Q: What surface does this minibinder cover on its target, a MutS-like N-terminal domain-containing DNA mismatch repair protein from Bacillota?

The target: MSKLLIQYEELKKKNSKKIYIFKVGIFYNILNEDARLVSKEIGLKLTDLSPELIKCGFPLSALEKYTNLLSEHHIEFEVVSNPASSPQNTSYDNIIKEIQGLDLNNTTCKEAFDILYNIQQKIKNIQ

The starting binder: SDPVAGLSREERRAVVREYIRAEYAANGHNLEDPNDPFYVGPDGEPDYSNPVNASVWAEMTPAQRRASLRRLRRRLQ

Computed backbone of the complex, before any changes:
């Protein structure tokens, strides 16, 4: 049994009313019964991974879109990741991580400028 | 030797595009299909002004980088 499935089952034991969203690579994944609910309600495609595991999901870049859709459908959810999940918790630490992860050798001057502009706007919204 | 060392910016972007394409395919999505909800157009270029996309190379493991480079080279043959 995969570590992800074990974690999912433990979370569902604690609170079965929430759906749980897991970061796996560049996708957020939703598992098993949570996946069936979300697929039915908002149309995400189900994928069979094994006899014990089905999933649906969306790319990391679409987090805001799909969490807004879940909220519109009155579906309670939790993103299962470290504490930087909310905009209020995306403080200076998250901004520093974005800068540290930026690969300027893989960006154009325009791309770098747009990133910096975004970072400035984020800092202004914290202050 | 490390085959991803010394890649140009354009070569690293091509490796990132291949990684993203493969990850979407593993999740049942085809970025080159206009009917896919995540379609990015015929050239498949990610929006690098989005910080999630801009950080993909840095967050890839060395093994993921090498595997993506091998897939990319195989497709170009």
């Amino acid at each position: 049994m995969s570590k992800l499935l074990i974690q999912y089952e433990e979370l569902k034991k604690k609170n079965s009313k929430k759906i749980y969203i897991f970061k796996v690579g560049i996708f957020y994944n939703i598992l098993n019964e949570d996946a069936r609910l979300v697929s039915k309600e908002i149309g995400l495609k189900l994928t069979d991974l094994s006899p014990e595991l089905i999933k649906c999901g969306f790319p990391l870049s679409a987090l805001e879109k799909y969490t807004n859709l879940l909220s519109e459908h009155h579906i309670e959810f939790e993103v299962v990741s470290n504490p930087a999940s909310s905009p209020q918790n995306t403080s200076y630490d998250n901004i520093i991580k974005e800068i540290q992860g930026l690969d300027l050798n893989n960006t154009t001057c325009k791309e770098a400028f747009d990133i910096l502009y975004n970072i400035q706007q984020k800092i202004k919204n914290i202050q | 030797s490390d085959p991803v060392a010394g890649l140009s910016r354009e070569e690293r972007r091509a490796v990132v595009r291949e990684y993203i394409r493969a990850e979407y395919a593993a999740n049942g999505h085809n970025l080159e299909d206009p009917n896919d909800p995540f379609y990015v157009g015929p050239d498949g270029e990610p929006d690098y002004s989005n910080p999630v996309n801009a950080s993909v190379w840095a967050e890839m493991t060395p093994a993921q980088r090498r595997a993506s480079l091998r897939r990319l080279r195989r497709r170009l043959q």

A: It covers a largely hydrophobic patch around target Ile26, Phe27 and Pro59, with polar residues alongside. All structures and outcomes here reflect a computational picture of the interface, not an experiment.

Q: Each candidate alters the template, the best design so far. What does Y24F do?

A: It is predicted to diminish binding sharply. Binder Tyr24, in the first helix, rests against target Ile26, Phe27 and Pro59; with phenylalanine, no reliable binding arrangement emerges. Those contacts don't explain why the hydroxyl matters.

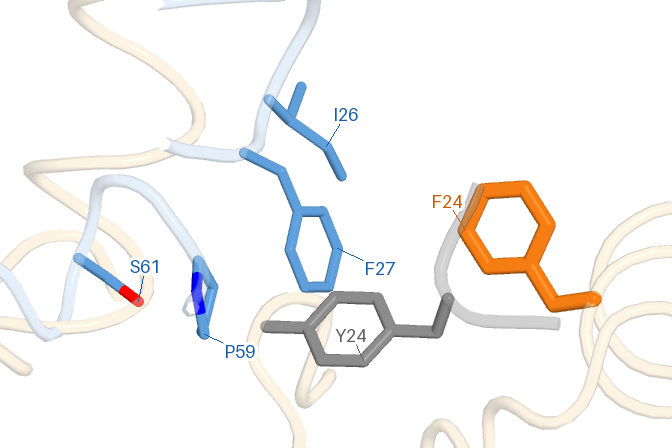
Y24F overlaid on the template's pose near target Ile26, Phe27 and Pro59, with the old side chain gray, the new orange and target residues blue. The close-ups each come from a single predicted structure, whose polar contacts are dashed; only those that persist from model to model count as bonds in the text.

Q: What about R13K, N50D and V52P?

A: Predicted binding diminishes greatly, with no dependable placement. In the template, Arg13 forms a salt bridge with target Glu111, Asn50 grazes target Ser61, and Val52 meets target Leu60 and Ser61. Proline may distort the second helix, but its effect isn't isolated.

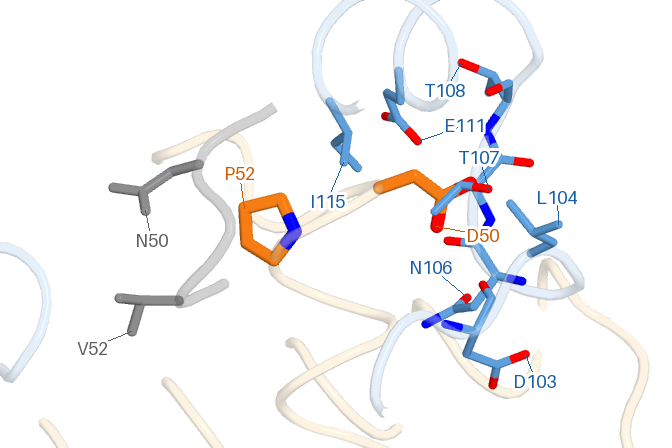
V52P and N50D overlaid on the template's pose, with target residues including Asp103, Asn106 and Glu111.

Q: And G6R with H29Y?

A: This pair is predicted to boost binding and becomes the template. In the binder's loop, Tyr29 keeps histidine's contact with target Phe27 and adds a hydrogen bond to target Gly57's backbone, perhaps through longer reach. Binder Gly28 gains a backbone hydrogen bond to target Lys45. Position 6 has no stable contact either way, though neither change is tested alone.

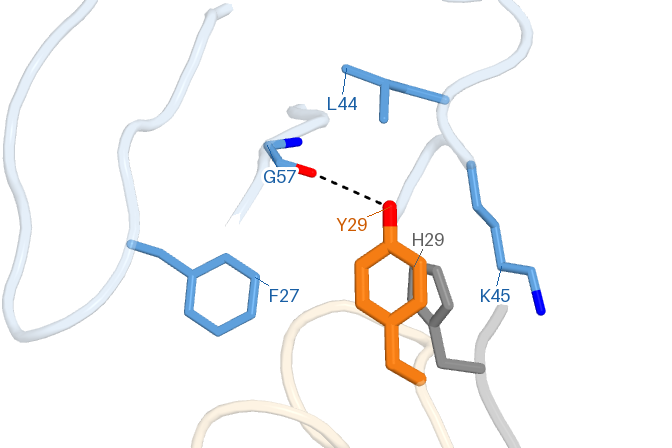
H29Y with target Phe27, Lys45 and Gly57.

Q: How do N27A and E59L fare?

A: They are expected to diminish binding severely. Binder Asn27 touches target Phe27 and binder Glu59 touches target Gln88, whereas the candidate cannot be placed reliably. Alanine may be too small to replace the amide.

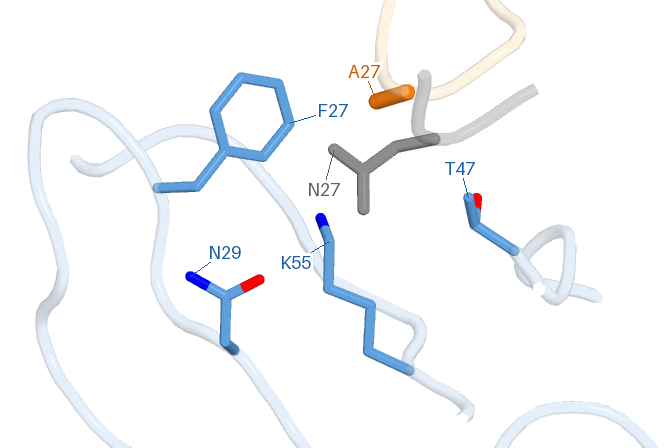
N27A with target Phe27, Asn29 and Lys55.

Q: What happens with G28Q and E59K?

A: Modelled binding diminishes steeply. The binder shifts, and its Gln28 touches target Thr47 in place of glycine's backbone bond to target Lys45. Binder position 59 trades contact with target Gln88 for a positive charge near target Lys23, a plausible source of repulsion.

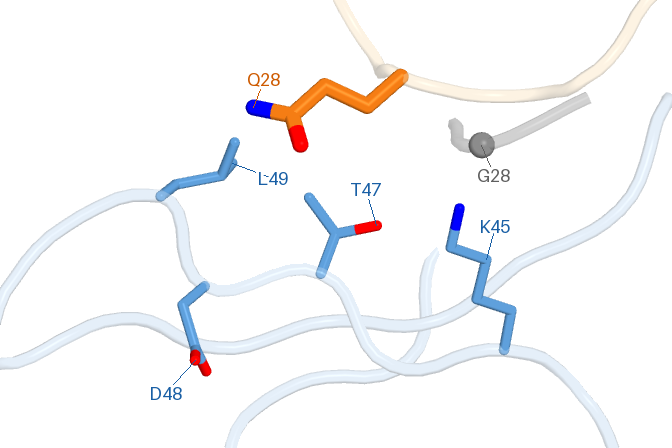
G28Q with target Lys45 and Thr47.

Q: And E23V, Y29I and A54N?

A: These are predicted to diminish binding greatly, leaving no credible complex. In the template, Glu23 lies against target Ile26, while Ala54 has no lasting partner. Isoleucine lacks the ring and hydroxyl that binder Tyr29 offers target Phe27 and Gly57, which may contribute.

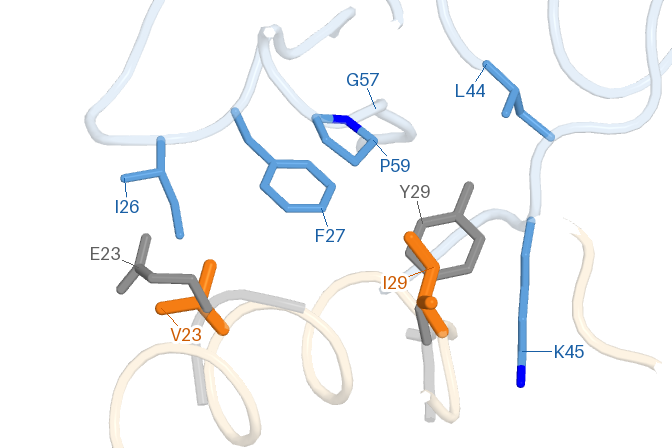
Y29I and E23V with target Ile26, Phe27 and Gly57.

Q: What does V40A do?

A: It is predicted to boost binding, so the template takes it up. Neither side chain at this loop position steadily touches the target, suggesting an indirect effect. The binder resettles, gaining hydrogen bonds from its Asn27 to target Asn29 and its Asn50 to target Ser61.

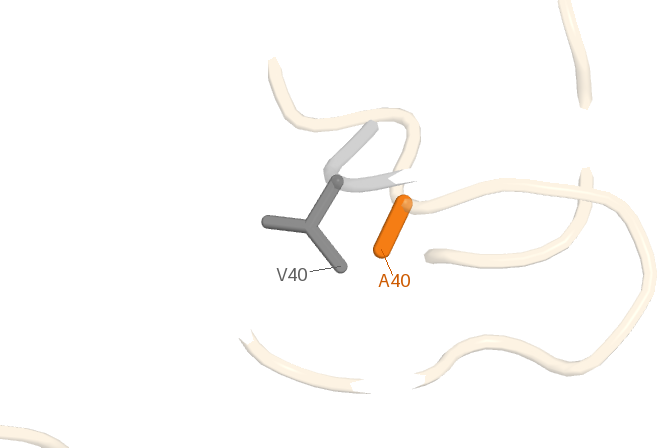
V40A, with no target residue near enough to draw.

Q: How about Y19F with N27Q?

A: Computed binding diminishes sharply, and placement becomes uncertain. Binder Tyr19 only brushes target Gly25 and Ile26, but binder Asn27 touches target Phe27 and hydrogen-bonds to target Asn29. A longer amide may fit less well, though either change could be responsible.

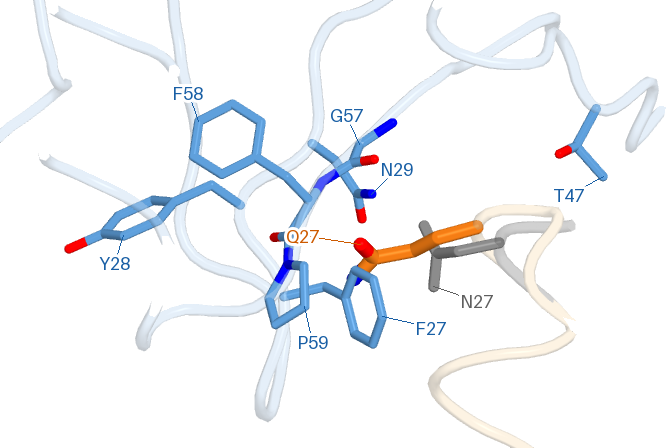
N27Q overlaid on the template's pose near target Phe27, Asn29 and Thr47.

Q: And E23Q, Y24E and V52A?

A: The trio is predicted to diminish binding heavily, with no trustworthy arrangement. All three original residues touch target Ile26. Swapping a ring for a charge and shortening valine probably removes cover from the hydrophobic patch.

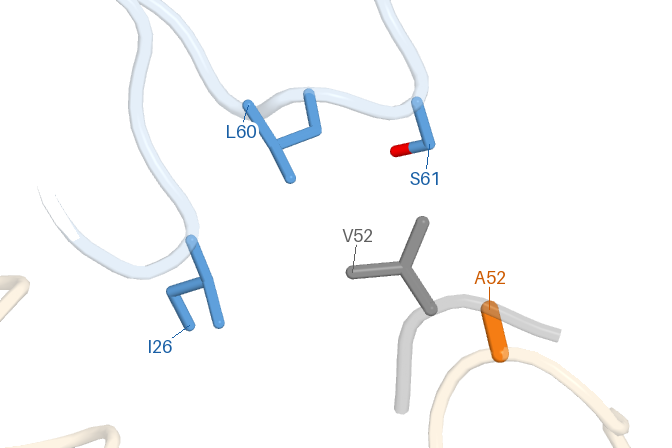
V52A overlaid on the template's pose near target Ile26, Leu60 and Ser61.

Q: What follows from I20V, A22V and Y29H?

A: Expected binding is much diminished. Binder position 20 still meets target Ile26, and 22 still lacks a steady partner. Binder His29 retains target Phe27 but loses the bond to target Gly57. The binder also moves and drops its hydrogen bonds to target Asn29 and Ser61, which may matter more.

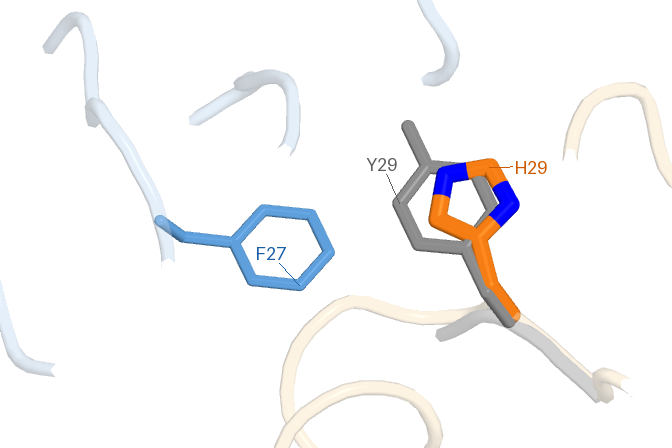
Y29H beside target Phe27, with the old binder overlaid on the new pose.

Q: What about R6N, N27Q and F38D?

A: They are predicted to diminish binding. Binder position 6 stays without steady contact, while Gln27 keeps asparagine's partners and adds a backbone bond to target Thr47. In the loop, Asp38 exchanges phenylalanine's packing against target Pro59 and Tyr66 for a salt bridge with target Lys45. That apparently fails to compensate, as the shifted binder also loses bonds to target Gly57 and Ser61.

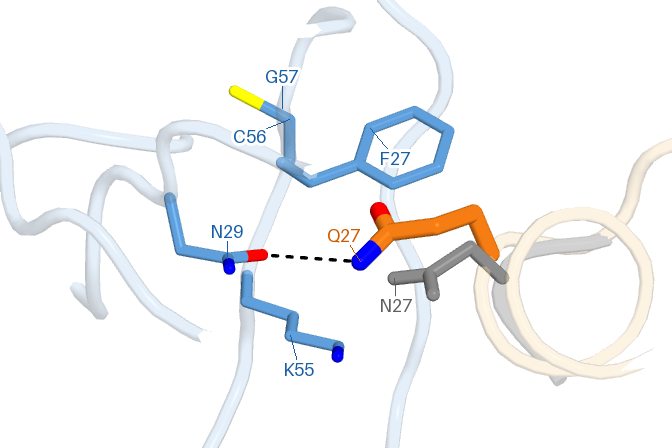
N27Q near target Phe27, Asn29 and Lys55, with the old binder overlaid on the new pose.

Q: And Y29F, N50D and A58R?

A: Together they boost predicted binding and are carried forward. Binder Phe29 stays against target Phe27 without bonding to target Gly57, Asp50 preserves the bond to target Ser61, and position 58 remains without a stable partner. Binder Tyr24 loses contact with target Ile26. These contacts don't account for the gain.

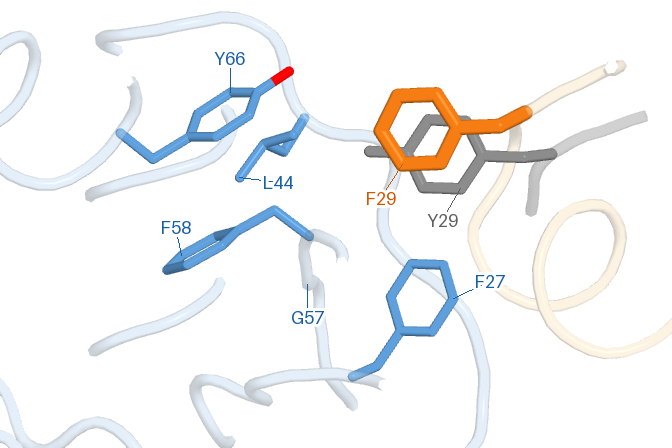
Y29F with target Phe27, Gly57 and Phe58.

Q: How do Y24W, N27I and F29W fare?

A: Binding is predicted to diminish drastically, with no convincing placement. All three template residues press against target Phe27, so two tryptophans may crowd it. Isoleucine also cannot reproduce asparagine's hydrogen bonds to target Asn29 and Lys55.

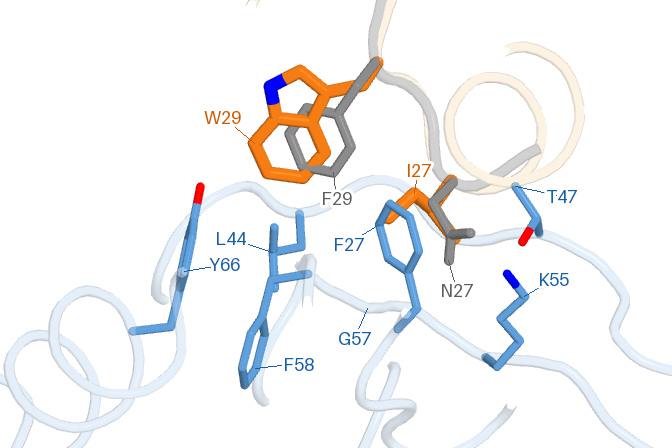
N27I and F29W overlaid on the template's pose near target Phe27, Lys55 and Phe58.

Q: What does A26P do?

A: It greatly diminishes modelled binding, leaving the complex unresolved. Binder Ala26 makes a backbone hydrogen bond to target Thr47. Proline likely disturbs the first helix and that bond's geometry.

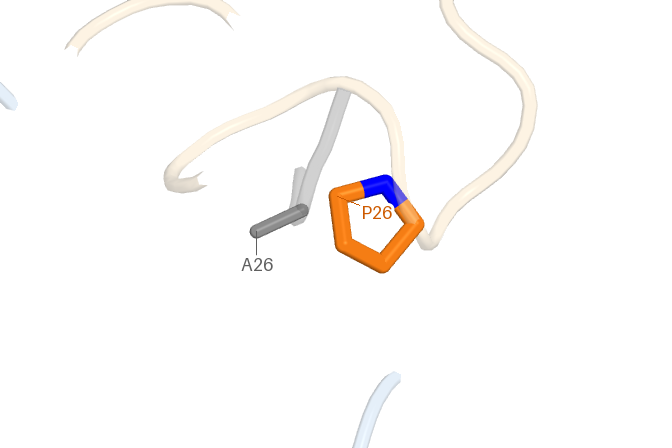
A26P overlaid on the template's pose, with no target residue near enough to draw.

Q: And F38D alone?

A: It is predicted to diminish binding strongly. Binder Phe38 nestles against target Pro59, Ala62 and Tyr66, while aspartate finds no lasting partner. The binder shifts and loses its bond to target Ser61. A small, charged group seems poorly suited to this nonpolar surface.

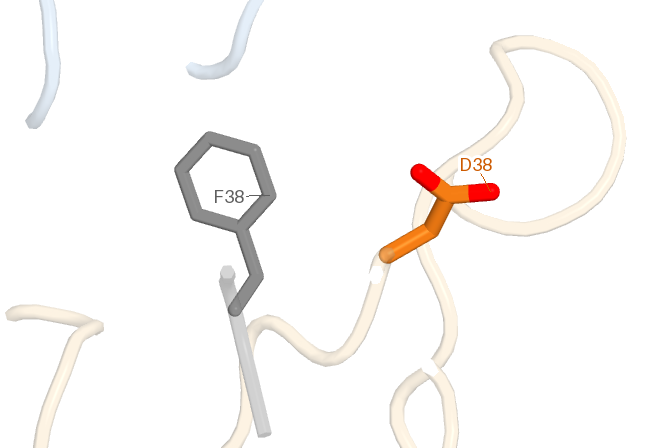
F38D, with the old binder overlaid on the new pose and no target residue near enough to draw.

Q: What about I20V, F29H and V52Q?

A: Predicted binding diminishes markedly. Binder Val20 keeps contact with target Ile26, but His29 loses target Phe27. Binder Gln52 retains target Leu60, gives up target Ile26 and bonds to target Ser61's backbone, while binder Asp50 loses its bond to that serine. Reduced hydrophobic contact is a possible cause.

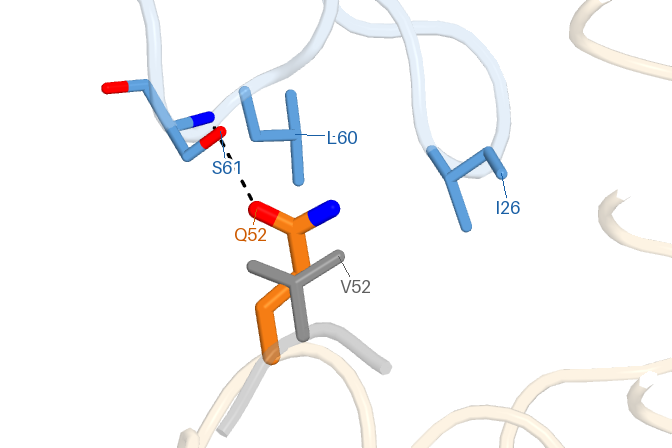
V52Q with target Ile26, Leu60 and Ser61.

Q: And E23Q, N27D and D50P?

A: They are expected to diminish binding severely, with no reliable fit. In the template, Glu23 touches target Ile26 and Phe27, Asn27 bonds to target Asn29 and Lys55, and Asp50 bonds to target Ser61. Losing the amide donor at 27 and the polar side chain at 50 could unravel those bonds.

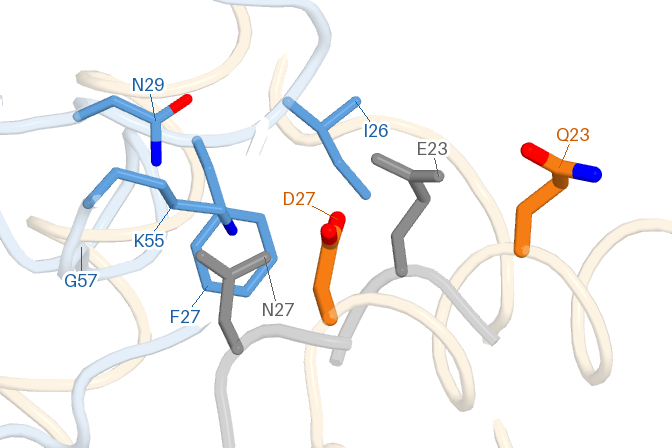
N27D and E23Q overlaid on the template's pose near target Ile26, Phe27, Asn29 and Lys55.

Q: How does Y24F with F38S fare?

A: Computed binding diminishes greatly. Binder Phe24 keeps tyrosine's contacts with target Phe27 and Pro59 and adds target Ile26, but Ser38 loses the packing against target Pro59, Ala62 and Tyr66, and the binder shifts. Both changes may contribute.

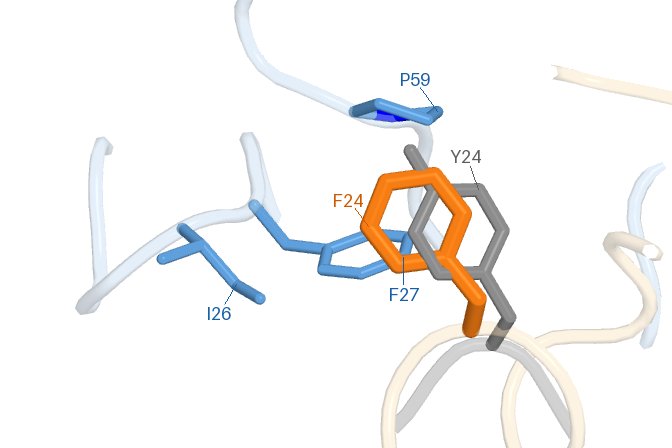
Y24F with target Ile26, Phe27 and Pro59.

Q: Which design is best overall?

A: The one carrying G6R, H29F, V40A, N50D and A58R, which together are predicted to boost binding greatly over the start: SDPVARLSREERRAVVREYIRAEYAANGFNLEDPNDPFYAGPDGEPDYSDPVNASVWREMTPAQRRASLRRLRRRLQ

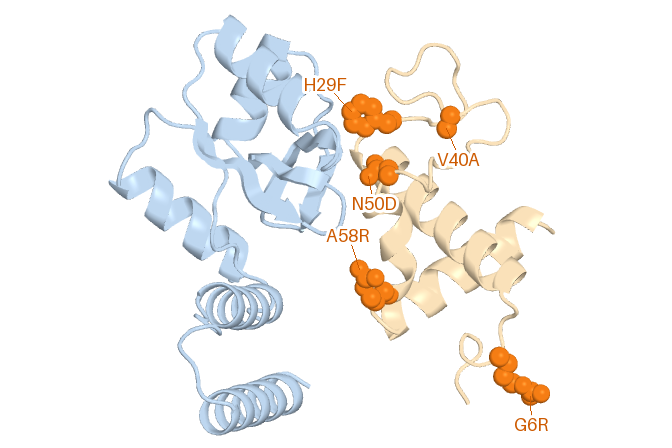
The final complex, with the target pale blue, the binder pale orange and side chains that differ from the start as orange spheres.

Q: What does this target want from a binder?

A: The predictions favor aromatic cover for its hydrophobic patch: binder Tyr24 against target Phe27 and Pro59, phenylalanine or tyrosine at 29 against target Phe27, and Phe38 against target Pro59, Ala62 and Tyr66. Binder Ile20, Glu23 and Val52 surround target Ile26, though their changes are never tested singly.

They also favor short polar side chains nearby, with binder Asn27 bonding to target Asn29 and Lys55, and aspartate or asparagine at 50 bonding to target Ser61. Alanine suits 26, whose backbone meets target Thr47, and 40, away from the interface.

The clearest things to avoid are removing Tyr24's hydroxyl, proline at 26 and aspartate at 38. More tentatively, the predictions disfavor replacing binder Asn27 or Val52, crowding target Phe27, and placing positive charge near target Lys23.